# Fitting a nanobody to the helical face of a DUF86 protein

The surface in question is a largely helical face of a DUF86 domain-containing protein from Neisseriaceae. It combines a patch rich in methionine and leucine with polar and charged side chains, and the binder that covers it is a nanobody. Every structure and binding effect described here is computed; none is measured.

Target sequence: MKIDRRQDYLSHIRKAAQNAIDFNQGLLLSDFLADERTQQATVMSLLIVGEAAAKLVNDYPEFTEANAHIPWHSMRGMRNRIAHGYFDIDWTVVWQTVQTALPDLLDKLVDVRGLK

Starting nanobody: QVQLVESGGGLVQPGGSLRLSCAASGSISSDYLRGWYRQAPGKQRELVAHIATRGGTIYADSVKGRFTISRDNAKNTVYLQMNSLKPEDTAVYYCNELDLSAAWSLSPDYSDYNSWGQGTQVTVSS

Predicted starting complex, target first:
């Protein structure tokens, strides 16, 4: 018997994306670039987002295909870059991703189909 | 490549309003964020507002409730309505388009997926 993990993985994505946004609320880029603790917390949140996306792609391909407005494969690619290229990460780019892609992802996640 | 042209900047008194326009042409991304950043003298460029292909909007905390971003898809034009302007809103405002397919890259090549206009000056002064 296979347990349906789709809502669990989506919950992890929403929570981690919101956490990364919240960790950086009120900071300037210069504050973020000087704050290693916030950098590491942010990157860990991005890793969770990407890992949950990878699980959805691998375990529920029909679900991810039905929700192609969400960039599942790019999110998985991000996870791979963090896991395999951490020392090459550009922290200005991480900041920009948090300010741009994460709020857009949360908006796209409002319109998810096929959960019941 | 997308080409972005801003207009609508100028001088306005505190409490006044301006409307910026950004017309896009050329190779427009199928999944984008488009909007404005601003840069005051001696400061870093900061996000003001952007709108996604699907209509979702994002605002900087400092402008929420005062600025409204919108778009006209037929004209490939994005608008920023700026109300209740304050002296601290004085800056060069740059139109920007980000290709969201690349926003997840986390690599130095990320800047290659941002397109910028030439900027328009907004000055809020009595």
């Amino acid at each position: 018997m296979k347990i349906d993990r789709r809502q669990d993985y989506l919950s992890h994505i929403r929570k981690a994306a919101q956490n990364a946004i919240d960790f950086n609320q009120g900071l300037l880029l210069s504050d973020f670039l000087a704050d290693e603790r916030t950098q590491q917390a942010t990157v860990m949140s991005l890793l969770i987002v990407g890992e949950a996306a990878a699980k959805l792609v691998n375990d529920y391909p029909e679900f991810t295909e039905a929700n192609a407005h969400i960039p599942w494969h790019s999110m998985r690619g991000m996870r791979n870059r963090i896991a395999h290229g951490y020392f090459d990460i550009d922290w200005t780019v991480v900041w920009q991703t948090v300010q741009t892609a994460l709020p857009d992802l949360l908006d796209k996640l409002v319109d998810v189909r096929g959960l019941k | 490549q997308v080409q972005l042209v801003e207009s609508g900047g100028g001088l306005v008194q505190p409490g006044g309003s301006l409307r910026l326009s950004c017309a896009a042409s050329g190779s427009i991304s199928s999944d984008y964020l488009r909007g404005w950043y601003r840069q005051a003298p001696g400061k870093q460029r900061e996000l003001v507002a952007h709108i996604a292909t699907r209509g979702g909007t994002i605002y900087a905390d400092s402008v929420k409730g005062r600025f409204t971003i919108s778009r006209d898809n037929a004209k490939n034009t994005v608008y920023l309505q700026m109300n209740s302007l304050k002296p601290e809103d004085t800056a060069v405002y740059y139109c920007n388009e980000l290709d969201l397919s690349a926003a997840w890259s986390l690599s130095p090549d990320y800047s290659d997926y941002n397109s910028w206009g030439q900027g328009t000056q907004v000055t809020v002064s009595s």

Numbering is sequential along each chain, with no antibody scheme applied. Each design edits the running best and is compared with it. The edits always belong to the binder, whose variable loops are CDR1, CDR2 and CDR3.

## Design 1: D31N

Is the D31N variant a weaker or stronger partner for the target?

Prediction: Weaker, it appears. In CDR1, Asp31 forms a salt bridge with the target's Lys108 while sitting near the like-charged target Asp104. Asparagine keeps the size, drops the charge and only grazes the lysine. The bridge seems worth more than the repulsion costs, and the starting design stays.

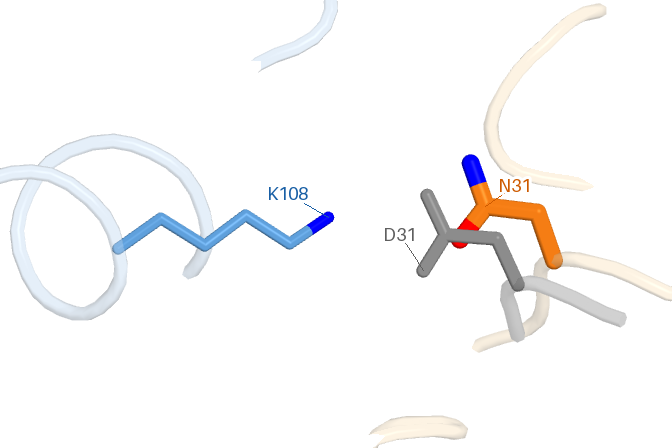
D31N beside the target's Lys108, with the old side chain in gray, the new one in orange and target residues in blue. Dashes in these pictures mark polar contacts in a single prediction; some don't hold up in repeat predictions, and the text doesn't count them.

## Design 2: L100I, A103L, W104F

Verdict on these CDR3 edits?

Prediction: Beneficial. Ile100 keeps the old leucine's contacts and adds the target's Thr100. Leu103 retains alanine's backbone hydrogen bond to target Thr97 and now packs against target Gln96, Thr97 and Ala101. Phe104 occupies tryptophan's site among target Pro71, Ser74, Met75 and Met78, gaining Thr97 but giving up Leu102, Leu105 and a backbone hydrogen bond to Arg81.

The whole pose shifts, bringing binder Leu47 against target Gln96 and binder Arg54 into a salt bridge with target Asp104. No single edit can take the credit, and all three enter the running best.

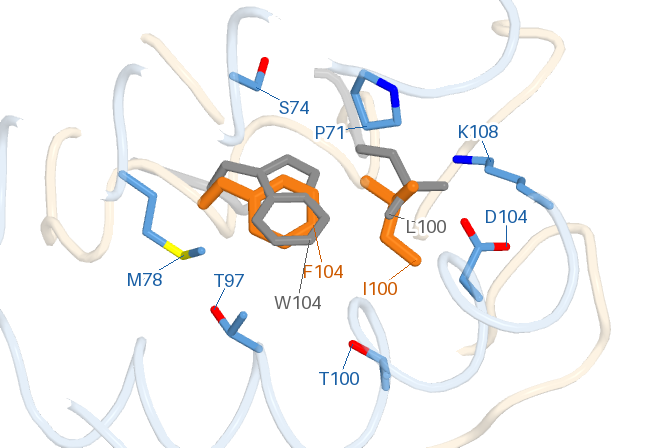
W104F and L100I among target residues including Pro71, Met78, Thr100 and Asp104.

## Design 3: I100T, F104V, S105Y

Does this CDR3 combination weaken binding?

Prediction: Yes, severely. No reliable pose emerges. The edits make binder position 100 more polar, remove the ring lying against target Met75 and Met78, and put a bulky tyrosine where the backbone bonds to target Arg81. Lost packing or crowding could be responsible, and none of the edits is kept.

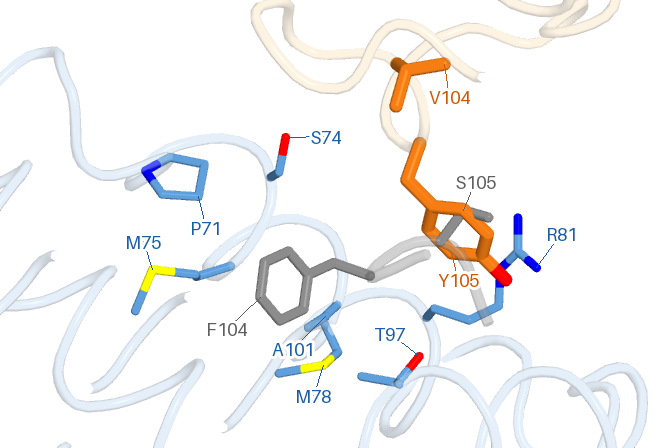
F104V and S105Y laid onto the earlier design's pose, near target Met75, Met78 and Arg81.

## Design 4: F104T, L106F, S107H

Do these CDR3 edits make a weaker or stronger partner?

Prediction: Much weaker, it appears, with no dependable placement on the target. Threonine is a small, polar substitute for Phe104. The binder's Leu106 nestles among target Leu46, Met78, Ile82 and Val94, where a rigid ring may not fit, and Ser107 had been hydrogen-bonded to target Arg81. These effects cannot be separated, and the running best stands.

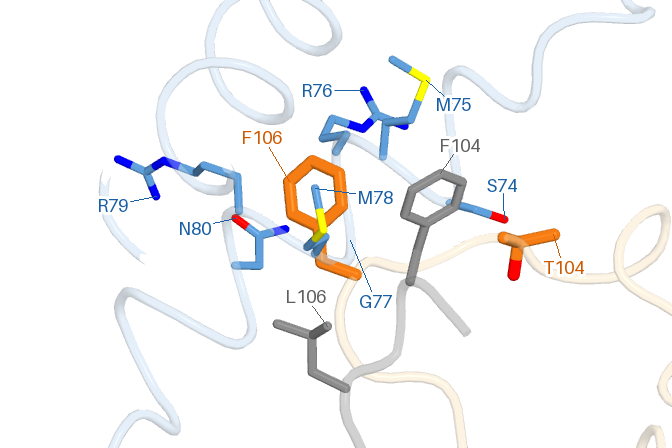
L106F and F104T laid onto the earlier design's pose, beside the target stretch from Ser74 to Asn80.

## Design 5: L103T

Verdict on L103T in CDR3?

Prediction: Strongly detrimental. Threonine preserves the backbone bond to target Thr97 and still touches Ala101, but it falls short of Gln96. The binder's framework Leu47 loses that glutamine too. Leucine's longer nonpolar side chain probably helps seat the nanobody on this helix, so it stays.

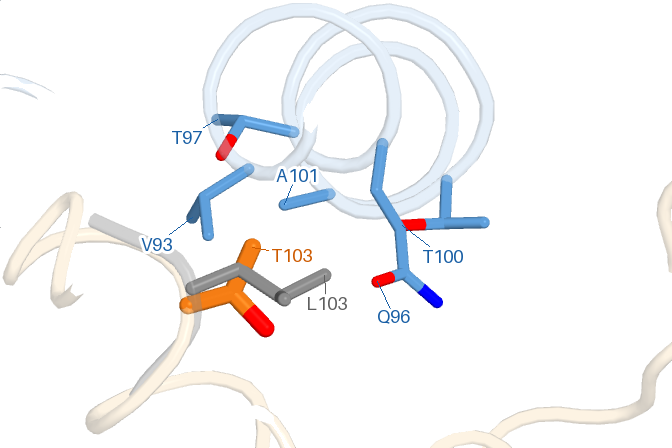
L103T near the target's Gln96, Thr97 and Ala101.

## Design 6: S101D

Does S101D weaken binding?

Prediction: No, binding looks unaffected. Like the serine, this CDR3 aspartate rests on target Pro71. It adds a salt bridge to target Lys108 but also approaches target Asp104, while binder Phe104 slips off target Met75. Gains and losses may cancel, and serine is retained.

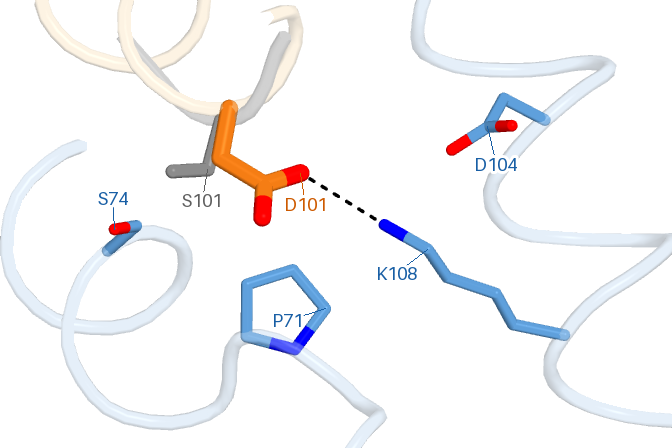
S101D with the target's Pro71, Ser74, Asp104 and Lys108.

## Design 7: L33T, S101V, Y113S

Is this variant a weaker or stronger partner?

Prediction: Weaker, it appears. In CDR1, Leu33 packs against target Thr100, which the shorter threonine hardly reaches. In CDR3, Val101 keeps serine's contact with target Pro71, and position 113 has no lasting contact either way. The framework also loosens, as binder Leu47 leaves target Gln96 and binder Asp61 leaves target Leu29. The cause may be indirect, and the edits are dropped.

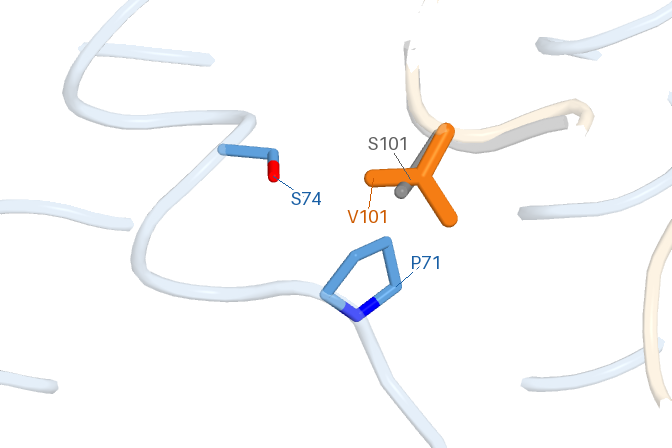
S101V beside the target's Pro71 and Ser74.

## Design 8: G56D, P108D, Y113A

Verdict on G56D in CDR2 with P108D and Y113A in CDR3?

Prediction: Strongly detrimental. Glycine only brushed the target, but Asp56 lands near target Asp107. The binder's Asp108 trades proline's light touch on target Val93 for the fringe of target Asp88 and Asp90. Position 113 stays out of steady contact. Elsewhere, binder Arg54 loses its bridge to target Asp104, and binder Leu47 and Ile58 lose target Gln96. Charge repulsion is a plausible cause, and the running best is unchanged.

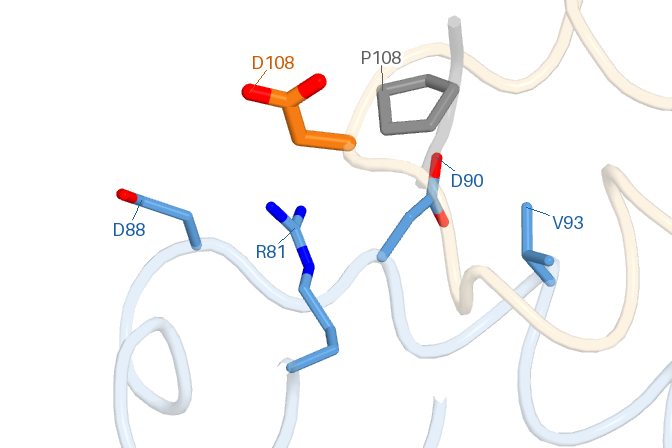
P108D near the target's Arg81, Asp88, Asp90 and Val93.

## Design 9: D31A, Y59F, S105N

Do these edits, one in each CDR, weaken binding?

Prediction: Yes, they do. Asn105 adds packing and another hydrogen bond with target Arg81. However, Ala31 cannot bridge to target Lys108, Phe59 loses tyrosine's faint touch on target Trp95, and binder Arg54 parts from target Asp104. The result echoes design 1, which also removed the charge of Asp31. Nothing carries forward.

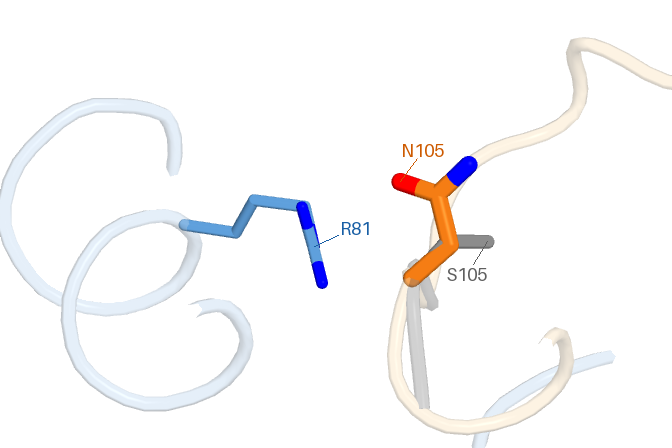
S105N beside the target's Arg81.

## Design 10: D31W, L103M, L106R

Is this variant a weaker or stronger partner?

Prediction: Far weaker, it appears, and no trustworthy complex is found. Tryptophan removes the CDR1 salt bridge, methionine replaces the CDR3 leucine against target Gln96, and arginine brings a charge to Leu106's greasy site. Burying that charge would be costly, though it is not tested alone. The running best holds.

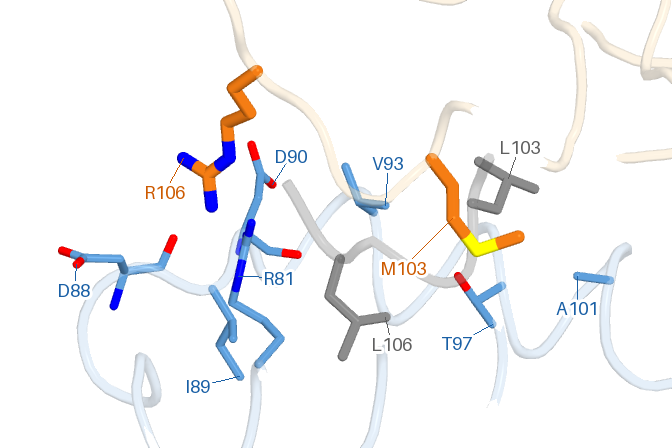
L106R and L103M laid onto the earlier design's pose, near target Arg81, Ile89, Thr97 and Ala101.

## Design 11: F104L

Verdict on F104L in CDR3?

Prediction: Detrimental. Leucine keeps most of the ring's neighbors, including target Met75 and Met78, but loses Thr97. The loop gains contacts with target Ser74 and Arg81, while binder Leu47 and Ile58 come away from target Gln96. Hydrophobicity alone seems insufficient, and phenylalanine, whose flat ring may fit better, remains.

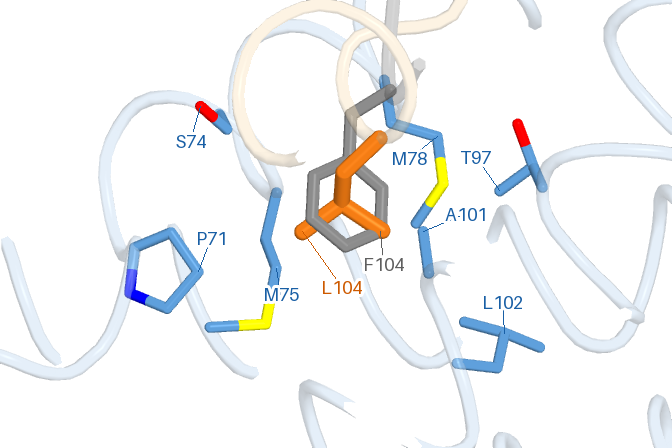
F104L among target residues including Pro71, Met75, Met78 and Thr97.

## Design 12: S107I

Does S107I weaken binding?

Prediction: No, it makes little difference. This CDR3 serine hydrogen-bonds to target Arg81, and isoleucine packs against the same residue instead. Either that bond is worth little or the packing replaces it. Serine stays.

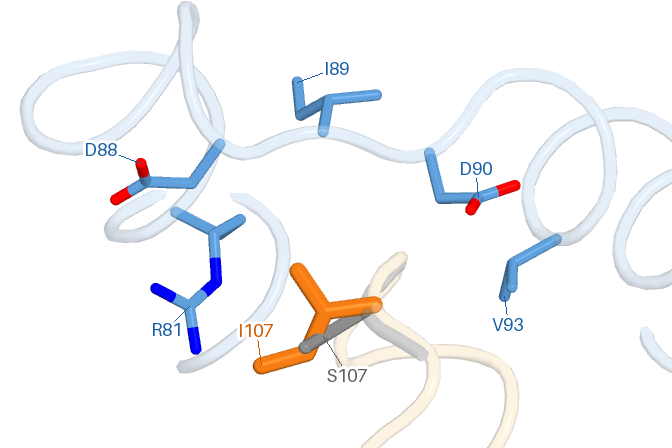
S107I near the target's Arg81, Asp88, Ile89, Asp90 and Val93.

## Design 13: S107G

Is the S107G variant a weaker or stronger partner?

Prediction: Apparently neither. Glycine gives up the same hydrogen bond and merely skims the surface. Binder Asp109 picks up a salt bridge to target Arg81, while binder Leu106 loses target Ile89. Position 107 looks tolerant, perhaps because its neighbors can adjust. The edit is not kept.

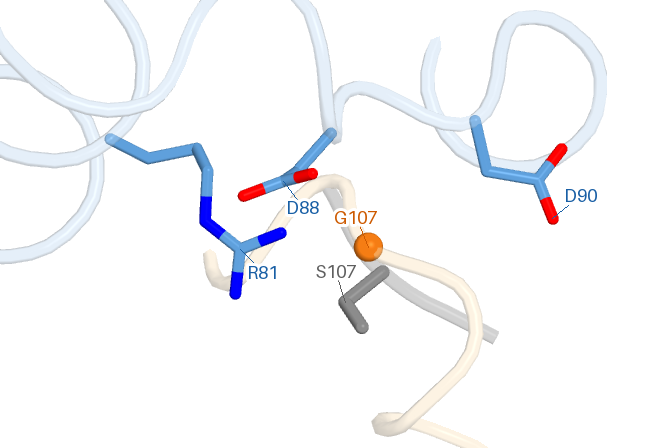
S107G with the target's Arg81, Asp88 and Asp90.

## Design 14: S30D, S107N, P108L

Verdict on S30D in CDR1 with S107N and P108L in CDR3?

Prediction: Beneficial. Asn107 exchanges serine's bond to target Arg81 for one to the backbone of target Asp88, and packs against Asp90. Leu108 settles onto target Val93, which proline scarcely reached. Position 30 has no steady contact before or after. The CDR3 pair offers the most visible explanation, though neither edit is isolated. All three join the running best.

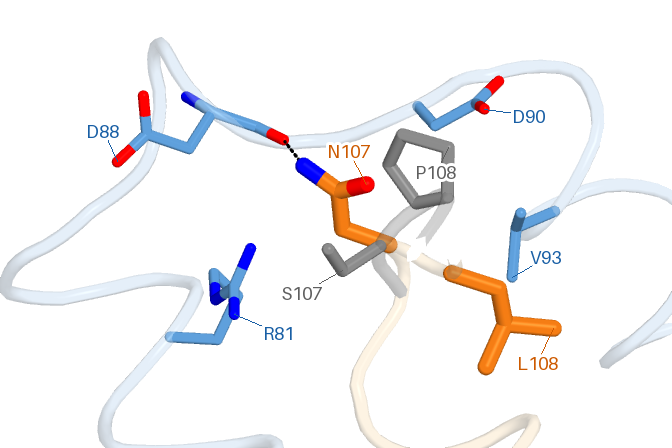
S107N and P108L near the target's Arg81, Asp88, Asp90 and Val93.

## Design 15: I58L

Does I58L in CDR2 weaken binding?

Prediction: No, it strengthens it. Leucine keeps isoleucine's contacts with target Gln96 and Gln99 but lets go of Trp95 and Thr100. Binder His50 now packs against that threonine and hydrogen-bonds to it, although binder Leu33 loses it. Moving the side chain's branch point may make room for the histidine. The edit is kept.

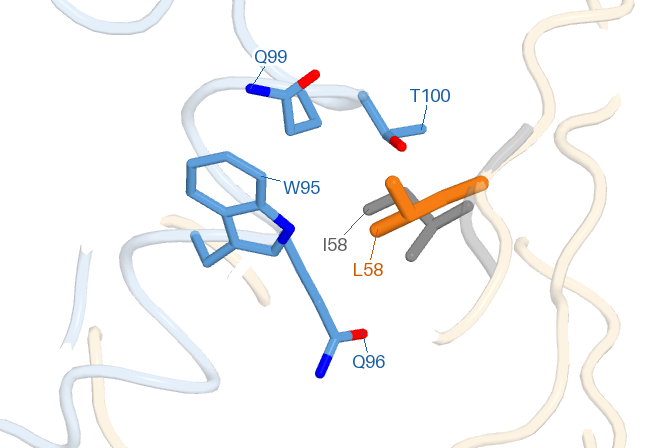
I58L beside the target's Trp95, Gln96, Gln99 and Thr100.

## What this target wants

Design 15 is the best overall, carrying S30D, I58L, L100I, A103L, W104F, S107N and P108L. It has a confidently modelled interface and is predicted to bind far better than the starting nanobody.

Final nanobody: QVQLVESGGGLVQPGGSLRLSCAASGSISDDYLRGWYRQAPGKQRELVAHIATRGGTLYADSVKGRFTISRDNAKNTVYLQMNSLKPEDTAVYYCNELDISALFSLNLDYSDYNSWGQGTQVTVSS

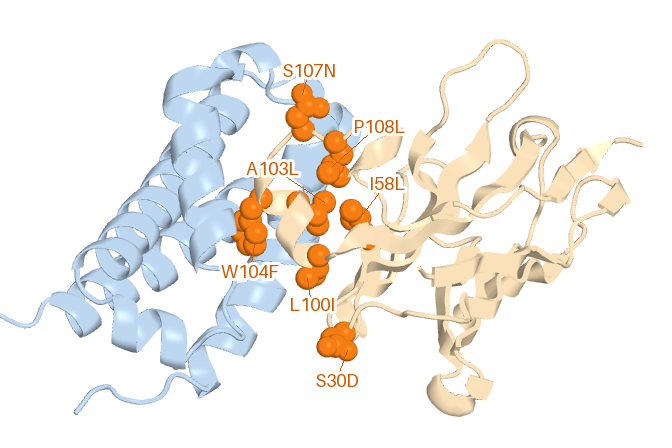
The final complex, with the target in pale blue, the binder in pale orange and side chains that differ from the start as orange spheres.

The predictions favor a nonpolar CDR3 core. Binder position 103 prefers leucine to threonine, reaching target Gln96, and position 104 prefers phenylalanine to leucine against target Met75 and Met78. Binder Leu106 fills the site around target Leu46, Ile82 and Val94, though it is never edited alone.

Around that core, the predictions favor an acid at binder position 31 for target Lys108, and leucine at 58 with His50 bonding to target Thr100. Binder Arg54 pairs with target Asp104 and Asp107. The binder's Asn107 and Leu108 suit the edge near target Asp88 and Val93, while positions 101 and 107 tolerate some variety.

The predictions argue against neutralizing binder Asp31 or shrinking the side chains at 103 and 104. On the weaker evidence of combined edits, they also discourage a ring or a charge at binder position 106, and new acids facing the target's Asp88, Asp90 or Asp107.